Student: The target is Extracellular matrix regulatory protein A: MTIKLINIGFGNIISANRMISIVSPESAPIKRMIQDARDRGMLIDATYGRRTRAVVVMDSDHIILSAVQPETVAHRLSVKEEIMDEGQG

The starting minibinder is: SFSREEYREWARKFRRLARKWVRQVKRGEMSKEELRELLRAQIVVPVGRPEYKKIREEVLREA

Structure prediction before any mutation:
């Protein structure tokens, strides 16, 4: 079993194996999904006050908000672990 | 990329999530066009071109 770890901004690390989906927060159905997770205490805000750029859906029904663009997170899935992103923000 | 088992687990979880979206379309809470955009905006872990394309088509057909 291999666990792949992904930085989704500001040193927040998630397991790629537990991730279902990464999407932009622009569409109404995603905004509804975020609000539902917030109401149920299942929302993890990893933006540190920055604009939400990516919404990560986890297999635990948690929704994680990230300030890293969805395309950047996807790129990190296919490259090495040492990604320096401390200058974003 | 994903092992074959990881891919199957992901597909099962994604189909469960997508069924919730299909129900939203059927209840008038989301348009089919919104679902299509949502499905196209997905950046899925296996980035599965053939596998995800089939799932996307299946979901849109059901909605």
């Amino acid at each position: 079993m291999t666990i792949k770890l992904i930085n989704i901004g500001f040193g927040n690390i998630i397991s790629a194996n537990r991730m279902i989906s990464i999407v932009s927060p622009e569409s109404a159905p995603i905004k509804r999904m975020i609000q539902d997770a917030r109401d149920r205490g299942m929302l993890i805000d990893a933006t540190y006050g920055r604009r939400t750029r990516a919404v990560v859906v986890m297999d635990s029904d948690h929704i994680i908000l990230s300030a890293v663009q969805p395309e950047t997170v996807a790129h990190r899935l296919s490259v090495k672990e040492e990604i320096m992103d401390e200058g974003q923000g | 990329s994903f092992s074959r088992e990881e891919y199957r687990e992901w597909a099962r979880k994604f189909r469960r999530l997508a069924r919730k979206w299909v129900r939203q379309v059927k209840r008038g809470e989301m348009s089919k066009e919104e679902l299509r955009e949502l499905l196209r905006a997905q950046i899925v872990v296996p980035v599965g071109r053939p596998e995800y394309k089939k799932i996307r088509e299946e979901v849109l057909r059901e909605a």

Every structure and binding outcome here is computed from a modelled interface, not measured.

My colleague thinks the L38E/V45A mutant binds more poorly than this starting parent. Is that true?

Tutor: Yes, it is predicted to bind worse. In the parent, Leu38 on the second helix rests against target Pro29 and Ile30, while loop residue Val45 grazes target Ala16 and Leu77. The mutant has no reliable pose. A charge on that nonpolar patch is probably costly, though the smaller alanine may also contribute.

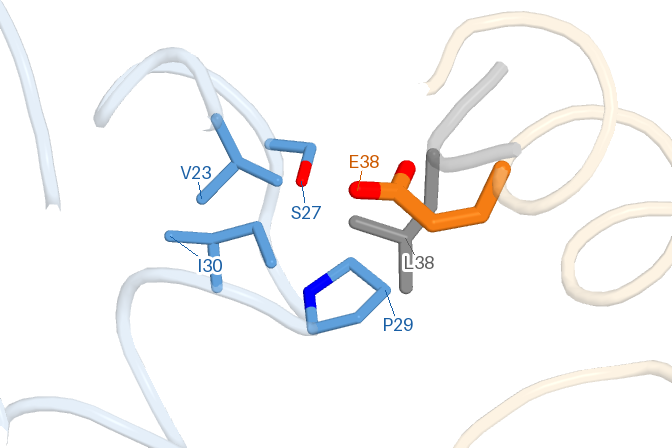
L38E beside target Pro29 and Ile30, with the old side chain gray, the new one orange and target residues blue. Each close-up shows one of several predicted models, with close polar atoms joined by dashes; some don't hold up in repeat predictions, and the text doesn't count them.

Student: Is E34I/V44D worth synthesizing for tighter binding?

Tutor: No, predicted binding is far worse, and the placement becomes uncertain. Glu34, on the second helix, only skims target Ala28 and Pro29, and loop residue Val44 brushes target Ile20. Aspartate may be hard to accommodate beside that hydrocarbon side chain, but such light contacts leave the cause open.

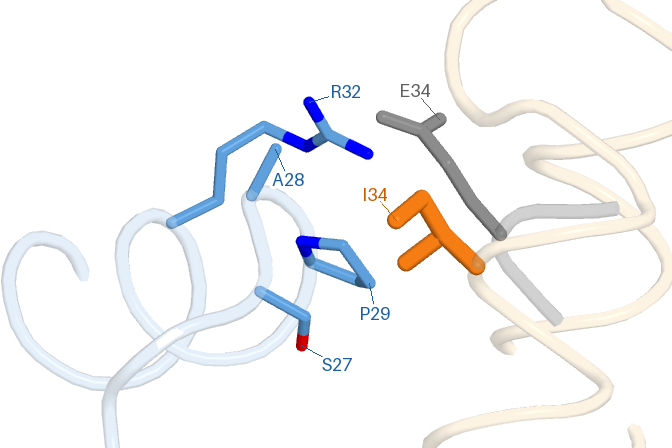
E34I, laid onto the parent's pose, near target Ala28 and Pro29.

Student: Would E34K/Q42Y be worth keeping?

Tutor: No, modelled binding declines sharply. The parent's Gln42, in the loop after the second helix, hydrogen-bonds to target Ser21 and lies against target Val23. A bulky tyrosine may be unable to do both. With no dependable pose, and the charge at binder position 34 also reversed, that remains an inference.

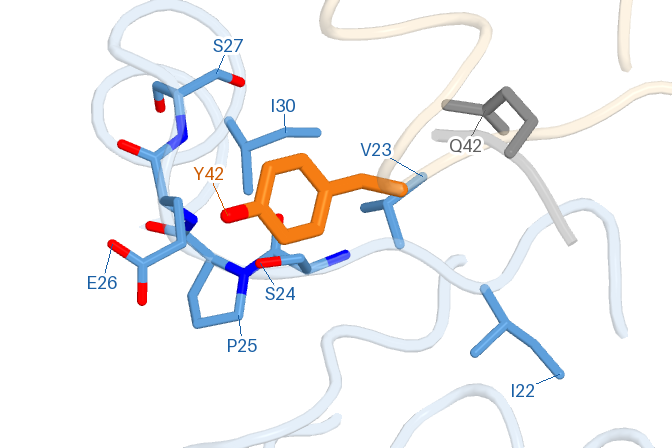
Q42Y, laid onto the parent's pose, near target Ile22, Val23 and Ser24.

Student: Does K20R/I43A bind more poorly than the parent, as my colleague suspects?

Tutor: No, predicted binding is comparable, and the parent stays. Lys20 on the first helix has no steady partner, and arginine merely grazes target Asp61. In the loop, Ala43 gives up isoleucine's packing on target Glu71 and Ala74, but keeps the backbone hydrogen bond to target Ile22 and packs on that residue and Pro70. The binder's Val44 also settles against target Ser21 and Ile22, perhaps compensating.

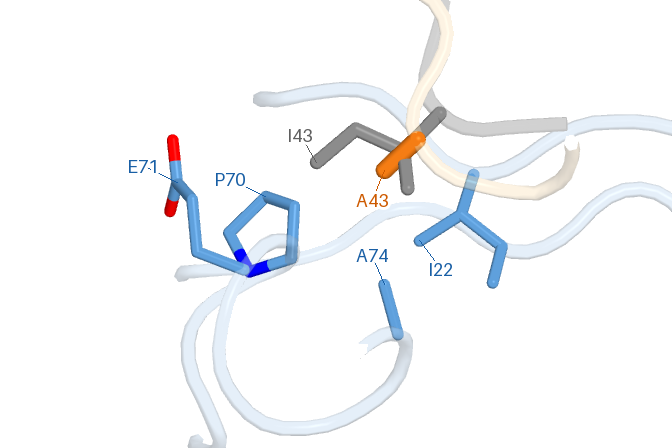
I43A among target Ile22, Pro70, Glu71 and Ala74.

Student: If I want tighter binding, should I make K13A/Q42D?

Tutor: No, expect far weaker binding. Lys13, on the first helix, packs against target Ile20 and Asp59 and forms a salt bridge with the latter, which alanine cannot do. Aspartate at binder position 42 is shorter than glutamine and may not reach target Ser21. Either could explain why no convincing pose emerges.

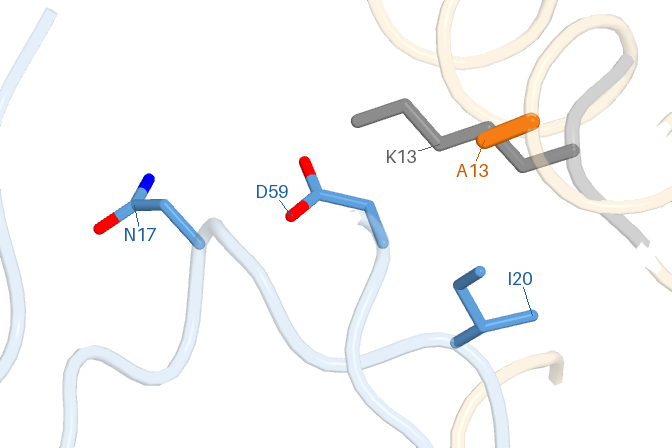
K13A near target Asn17, Ile20 and Asp59.

Student: Would adopting W10M/Q42R help binding?

Tutor: No, it is predicted to hurt greatly, and the model cannot place this mutant reliably. Trp10, on the first helix, packs on target Ile20 and hydrogen-bonds to its backbone. Methionine has no side-chain donor for that bond. All three mutants replacing the binder's Gln42 fare badly, which suggests its fit matters, although each carries a second replacement.

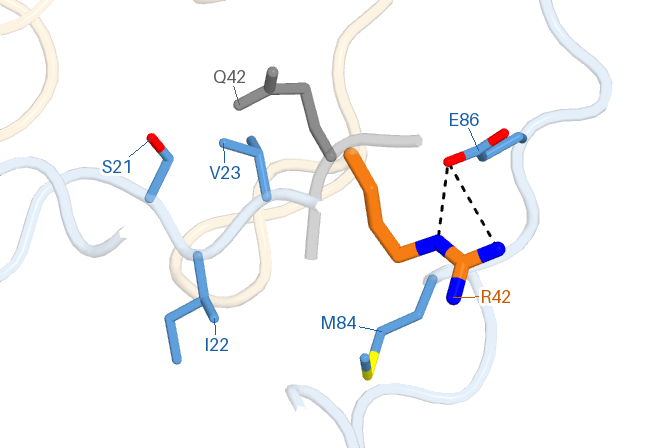
Q42R near target Ser21, Ile22 and Val23.

Student: My colleague expects R23E/V45P to bind more poorly. What is your opinion?

Tutor: It is predicted to bind more strongly, and becomes the parent. Position 23 on the first helix has no steady target contact either way. Pro45 keeps valine's light touch on target Ala16 and Leu77 and extends it to target Met19 and Ile20. Proline restricts the backbone, so it may hold this loop in a useful shape. The gain comes despite the binder's Glu29 losing a backbone hydrogen bond to target Arg32.

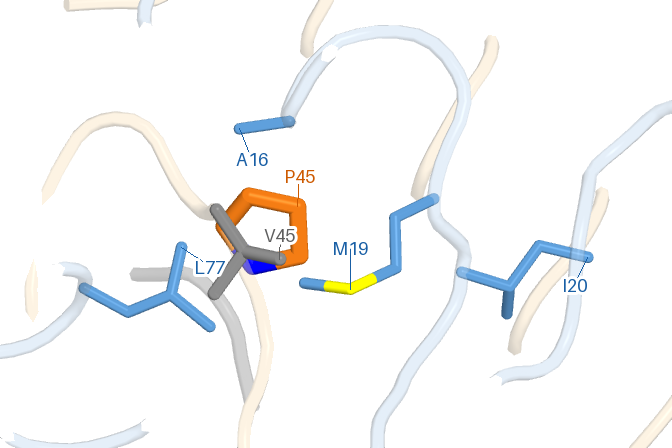
V45P near target Ala16, Met19, Ile20 and Leu77.

Student: Is Q24E/V59I worth synthesizing?

Tutor: Likely so: predicted binding improves, and both replacements carry forward. Gln24 on the first helix only brushes target Pro29 and Arg32, whereas Glu24 forms a salt bridge with that arginine. Adding a complementary charge with little change in size is the likelier explanation, since position 59, on the third helix, has no lasting target contact before or after.

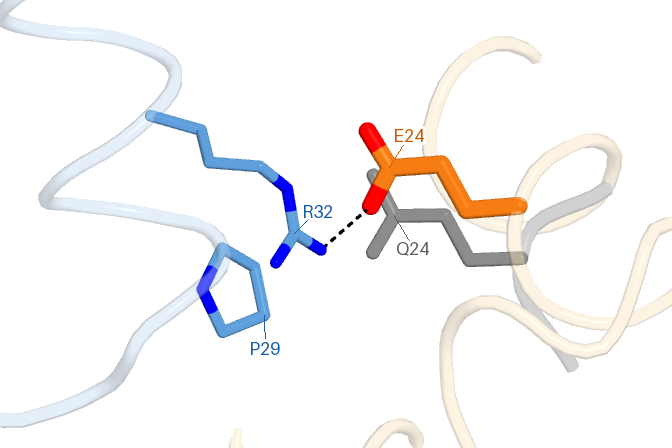
Q24E beside target Pro29 and Arg32.

Student: Would E51D/K53R be worth keeping for binding?

Tutor: Yes, computed binding improves, making this the new parent. Both replacements preserve charge, one in a loop and one on the third helix, and neither position engages the target steadily. The binder's Trp10 even stops packing on target Ile20. The contacts do not explain this gain.

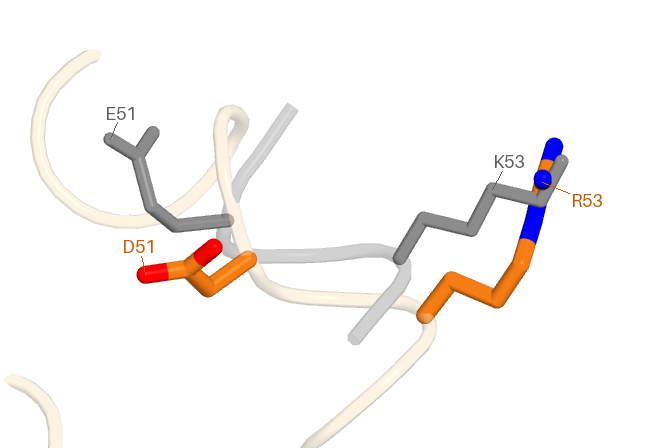
E51D/K53R, with no target residue close enough to draw.

Student: Is my colleague right that K20Q/S31T binds more poorly?

Tutor: Yes, far more poorly in the prediction. In this parent, Lys20 lies near target Arg40, a like charge. Glutamine removes that pairing without finding a steady partner, and loop position 31 has none as serine or threonine. The binder's Trp10 regains its packing on target Ile20, so nothing in the contacts accounts for the drop.

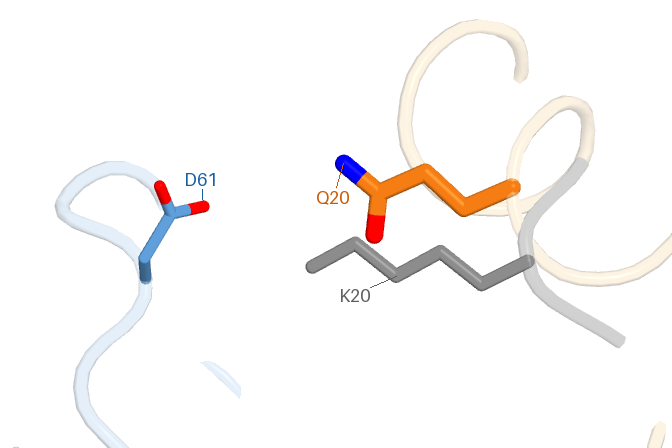
K20Q near target Asp61.

Student: Should I synthesize R8E/K20Q for tighter binding?

Tutor: No, it is expected to bind worse. Gln20 now grazes target Met33, and the binder's Trp10 again packs on target Ile20. Position 8, on the first helix, makes no steady target contact with either charge. Reversing its charge might disturb the binder itself, but the interface offers no clear reason.

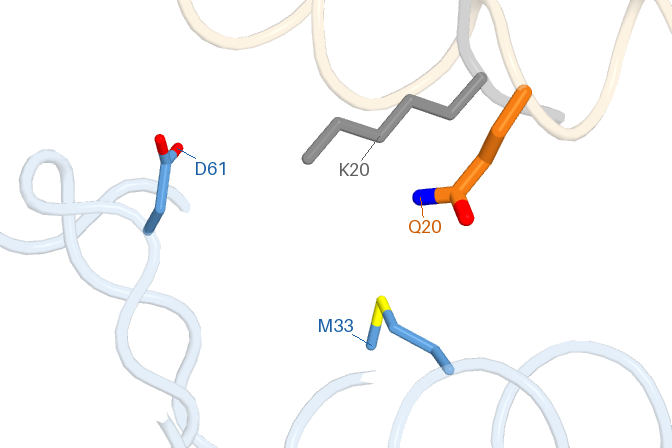
K20Q near target Met33 and Asp61.

Student: If I adopt S31T/E57D, is it worth keeping?

Tutor: No, predicted binding falls steeply. Neither the loop position nor position 57 on the third helix contacts the target steadily. Elsewhere in the binder, Trp10 gains packing on target Ile20 and Gln42 loses packing on target Ser21. Both mutants containing S31T fare far worse, so branching just before the second helix may be unfavorable, though it is never tested alone.

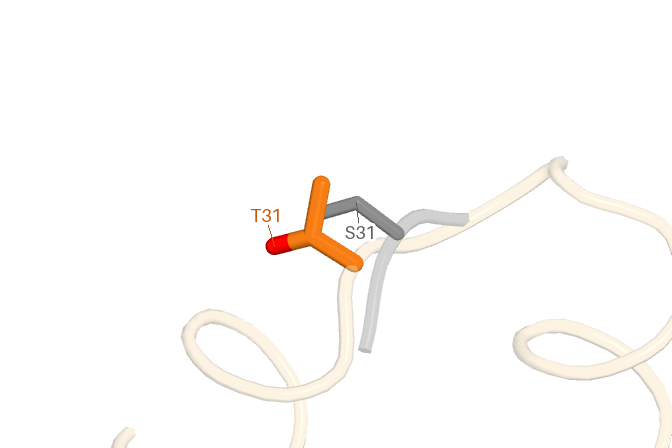
S31T, with no target residue close enough to draw.

Student: My colleague believes F2Y/K20Q binds more poorly too. Do you agree?

Tutor: Yes, the model puts it far below the parent. Phe2, near the binder's N-terminus, has no steady contact, while tyrosine lightly touches target Ala16 and Asn17. Gln20 removes the like charge near target Arg40 and finds no partner. These small changes do not explain so large a loss.

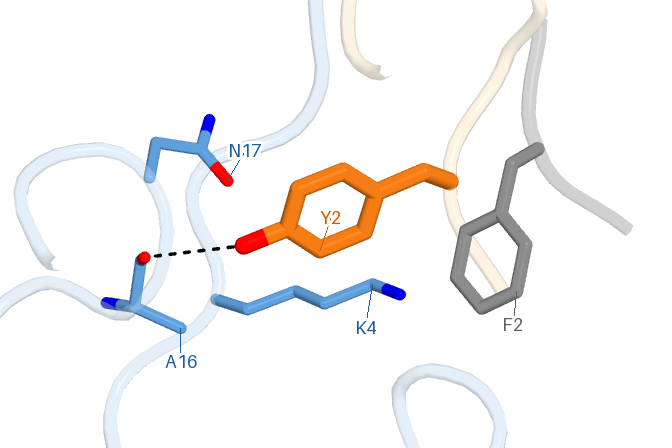
F2Y, with the parent laid onto the mutant's pose, near target Lys4, Ala16 and Asn17.

Student: Is L38M/I43V worth making?

Tutor: No, it is predicted to bind far worse. Met38 still packs on target Ile30 but loses Pro29. Val43 retains the backbone bond to target Ile22 and the packing on target Ile22, Pro70 and Ala74. The binder's Phe14 gains packing on target Ser21, and its Lys20 is no longer near target Arg40. Since an earlier mutant tolerates alanine at position 43, I suspect the loss of leucine's branched fit at 38.

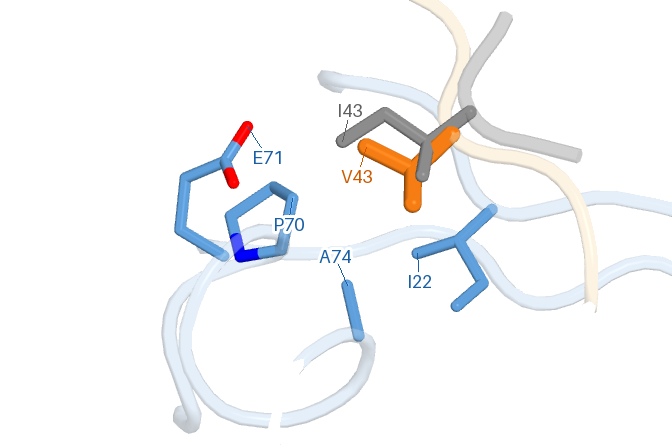
I43V among target Ile22, Pro70, Glu71 and Ala74.

Student: Would F14M/I43F be worth adopting?

Tutor: No, modelled binding declines severely, leaving no trustworthy pose. Phe14, on the first helix, covers target Ile20, and flexible methionine may cover it less well. Phenylalanine at binder position 43 might crowd target Pro70 and Ala74 and disrupt the backbone bond to target Ile22. The two effects cannot be separated.

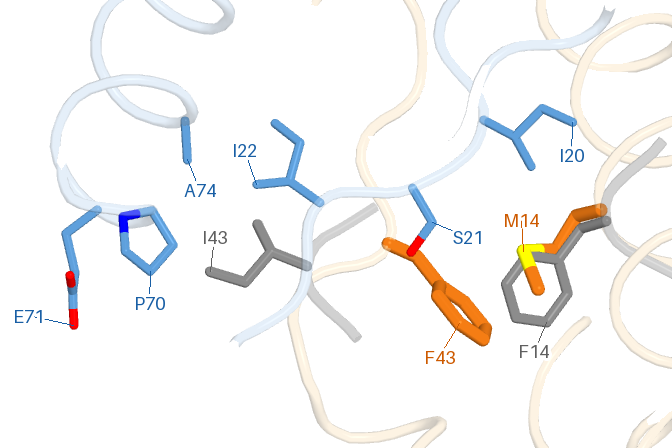
F14M/I43F near target Ile20, Ile22, Pro70 and Ala74.

Student: Does K13R/E24Q bind more poorly, as my colleague claims?

Tutor: Yes, predicted binding is weaker. Arg13 still packs on target Ile20 and Asp59, but hydrogen-bonds to the aspartate's backbone instead of forming a salt bridge. Gln24 likewise trades its salt bridge with target Arg32 for a hydrogen bond. This suggests that charge pairing matters, and that keeping a charge does not guarantee the geometry to use it.

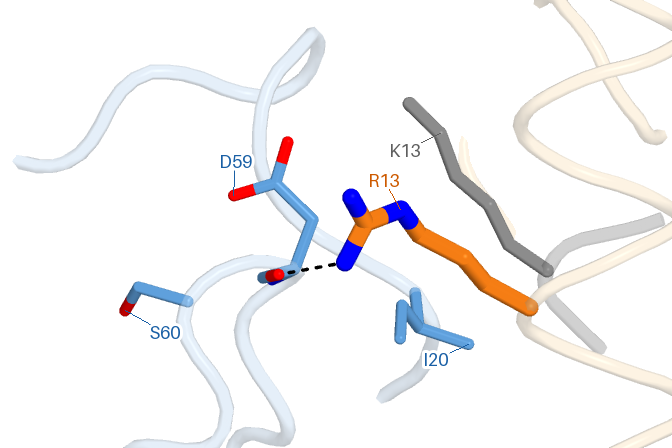
K13R near target Ile20, Asp59 and Ser60.

Student: Is K20Q/I55L worth synthesizing for tighter binding?

Tutor: Likely yes: it is predicted to bind better and becomes the parent. Gln20 grazes target Met33 and removes the like charge near target Arg40, while the binder's Gln42 loses packing on target Ser21. Position 55, on the third helix, has no steady target contact. K20Q also appears in three losing mutants, so charge relief alone is an insufficient explanation. Leucine may suit the helix better than isoleucine, but the contacts cannot show that.

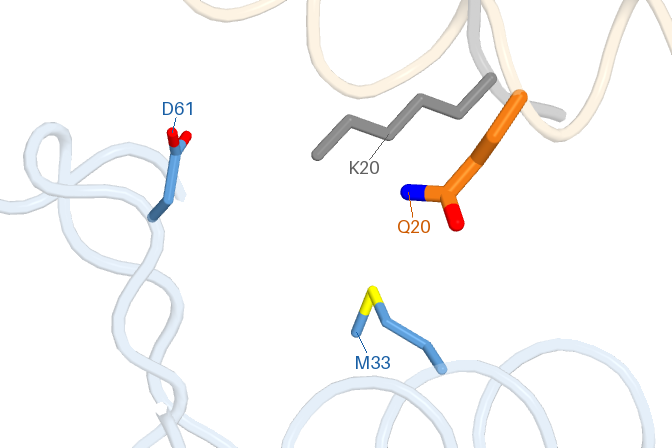
K20Q beside target Met33 and Asp61.

Student: Which design is best overall?

Tutor: That last mutant, with a confidently modelled interface and far better predicted binding than the start. It carries K20Q/R23E/Q24E/V45P/E51D/K53R/I55L/V59I, and its sequence is: SFSREEYREWARKFRRLARQWVEEVKRGEMSKEELRELLRAQIVPPVGRPDYRKLREEILREA

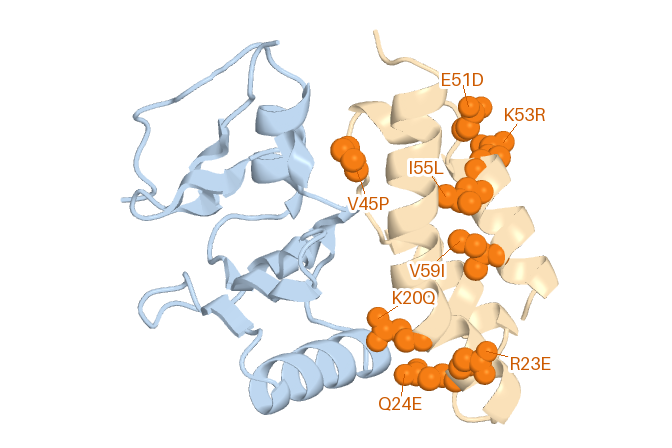
The final complex, with the target pale blue, the binder pale orange and side chains that differ from the start as orange spheres.

Student: What does this target want from a binder?

Tutor: The predictions favor nonpolar cover for the target's strands, secured by hydrogen bonds. At target Ile20, the binder offers aromatic packing from Phe14 and a hydrogen bond from Trp10. Its Gln42 bonds to target Ser21 and packs on Val23. Its Ile43 pairs backbones with target Ile22 and fits against Pro70 and Ala74, where a modest aliphatic side chain seems suitable.

The target's Pro29 and Ile30 take hydrophobic partners: the binder's Leu38 covers both, helped by Met30 and Trp21. Binder Leu17 packs on target Val57, Pro46 packs on target Leu77, and Arg49 hydrogen-bonds to target Ser78, though these three are never varied. Favored designs also pair binder Lys13 with target Asp59 and binder Glu24 with target Arg32, and have proline at loop position 45.

The predictions argue against charges on the nonpolar patches, replacing the binder's Gln42 or Leu38, a large ring at its position 43, threonine at its position 31, and giving up either salt bridge. Because every mutant carries two replacements, each of these preferences is an inference.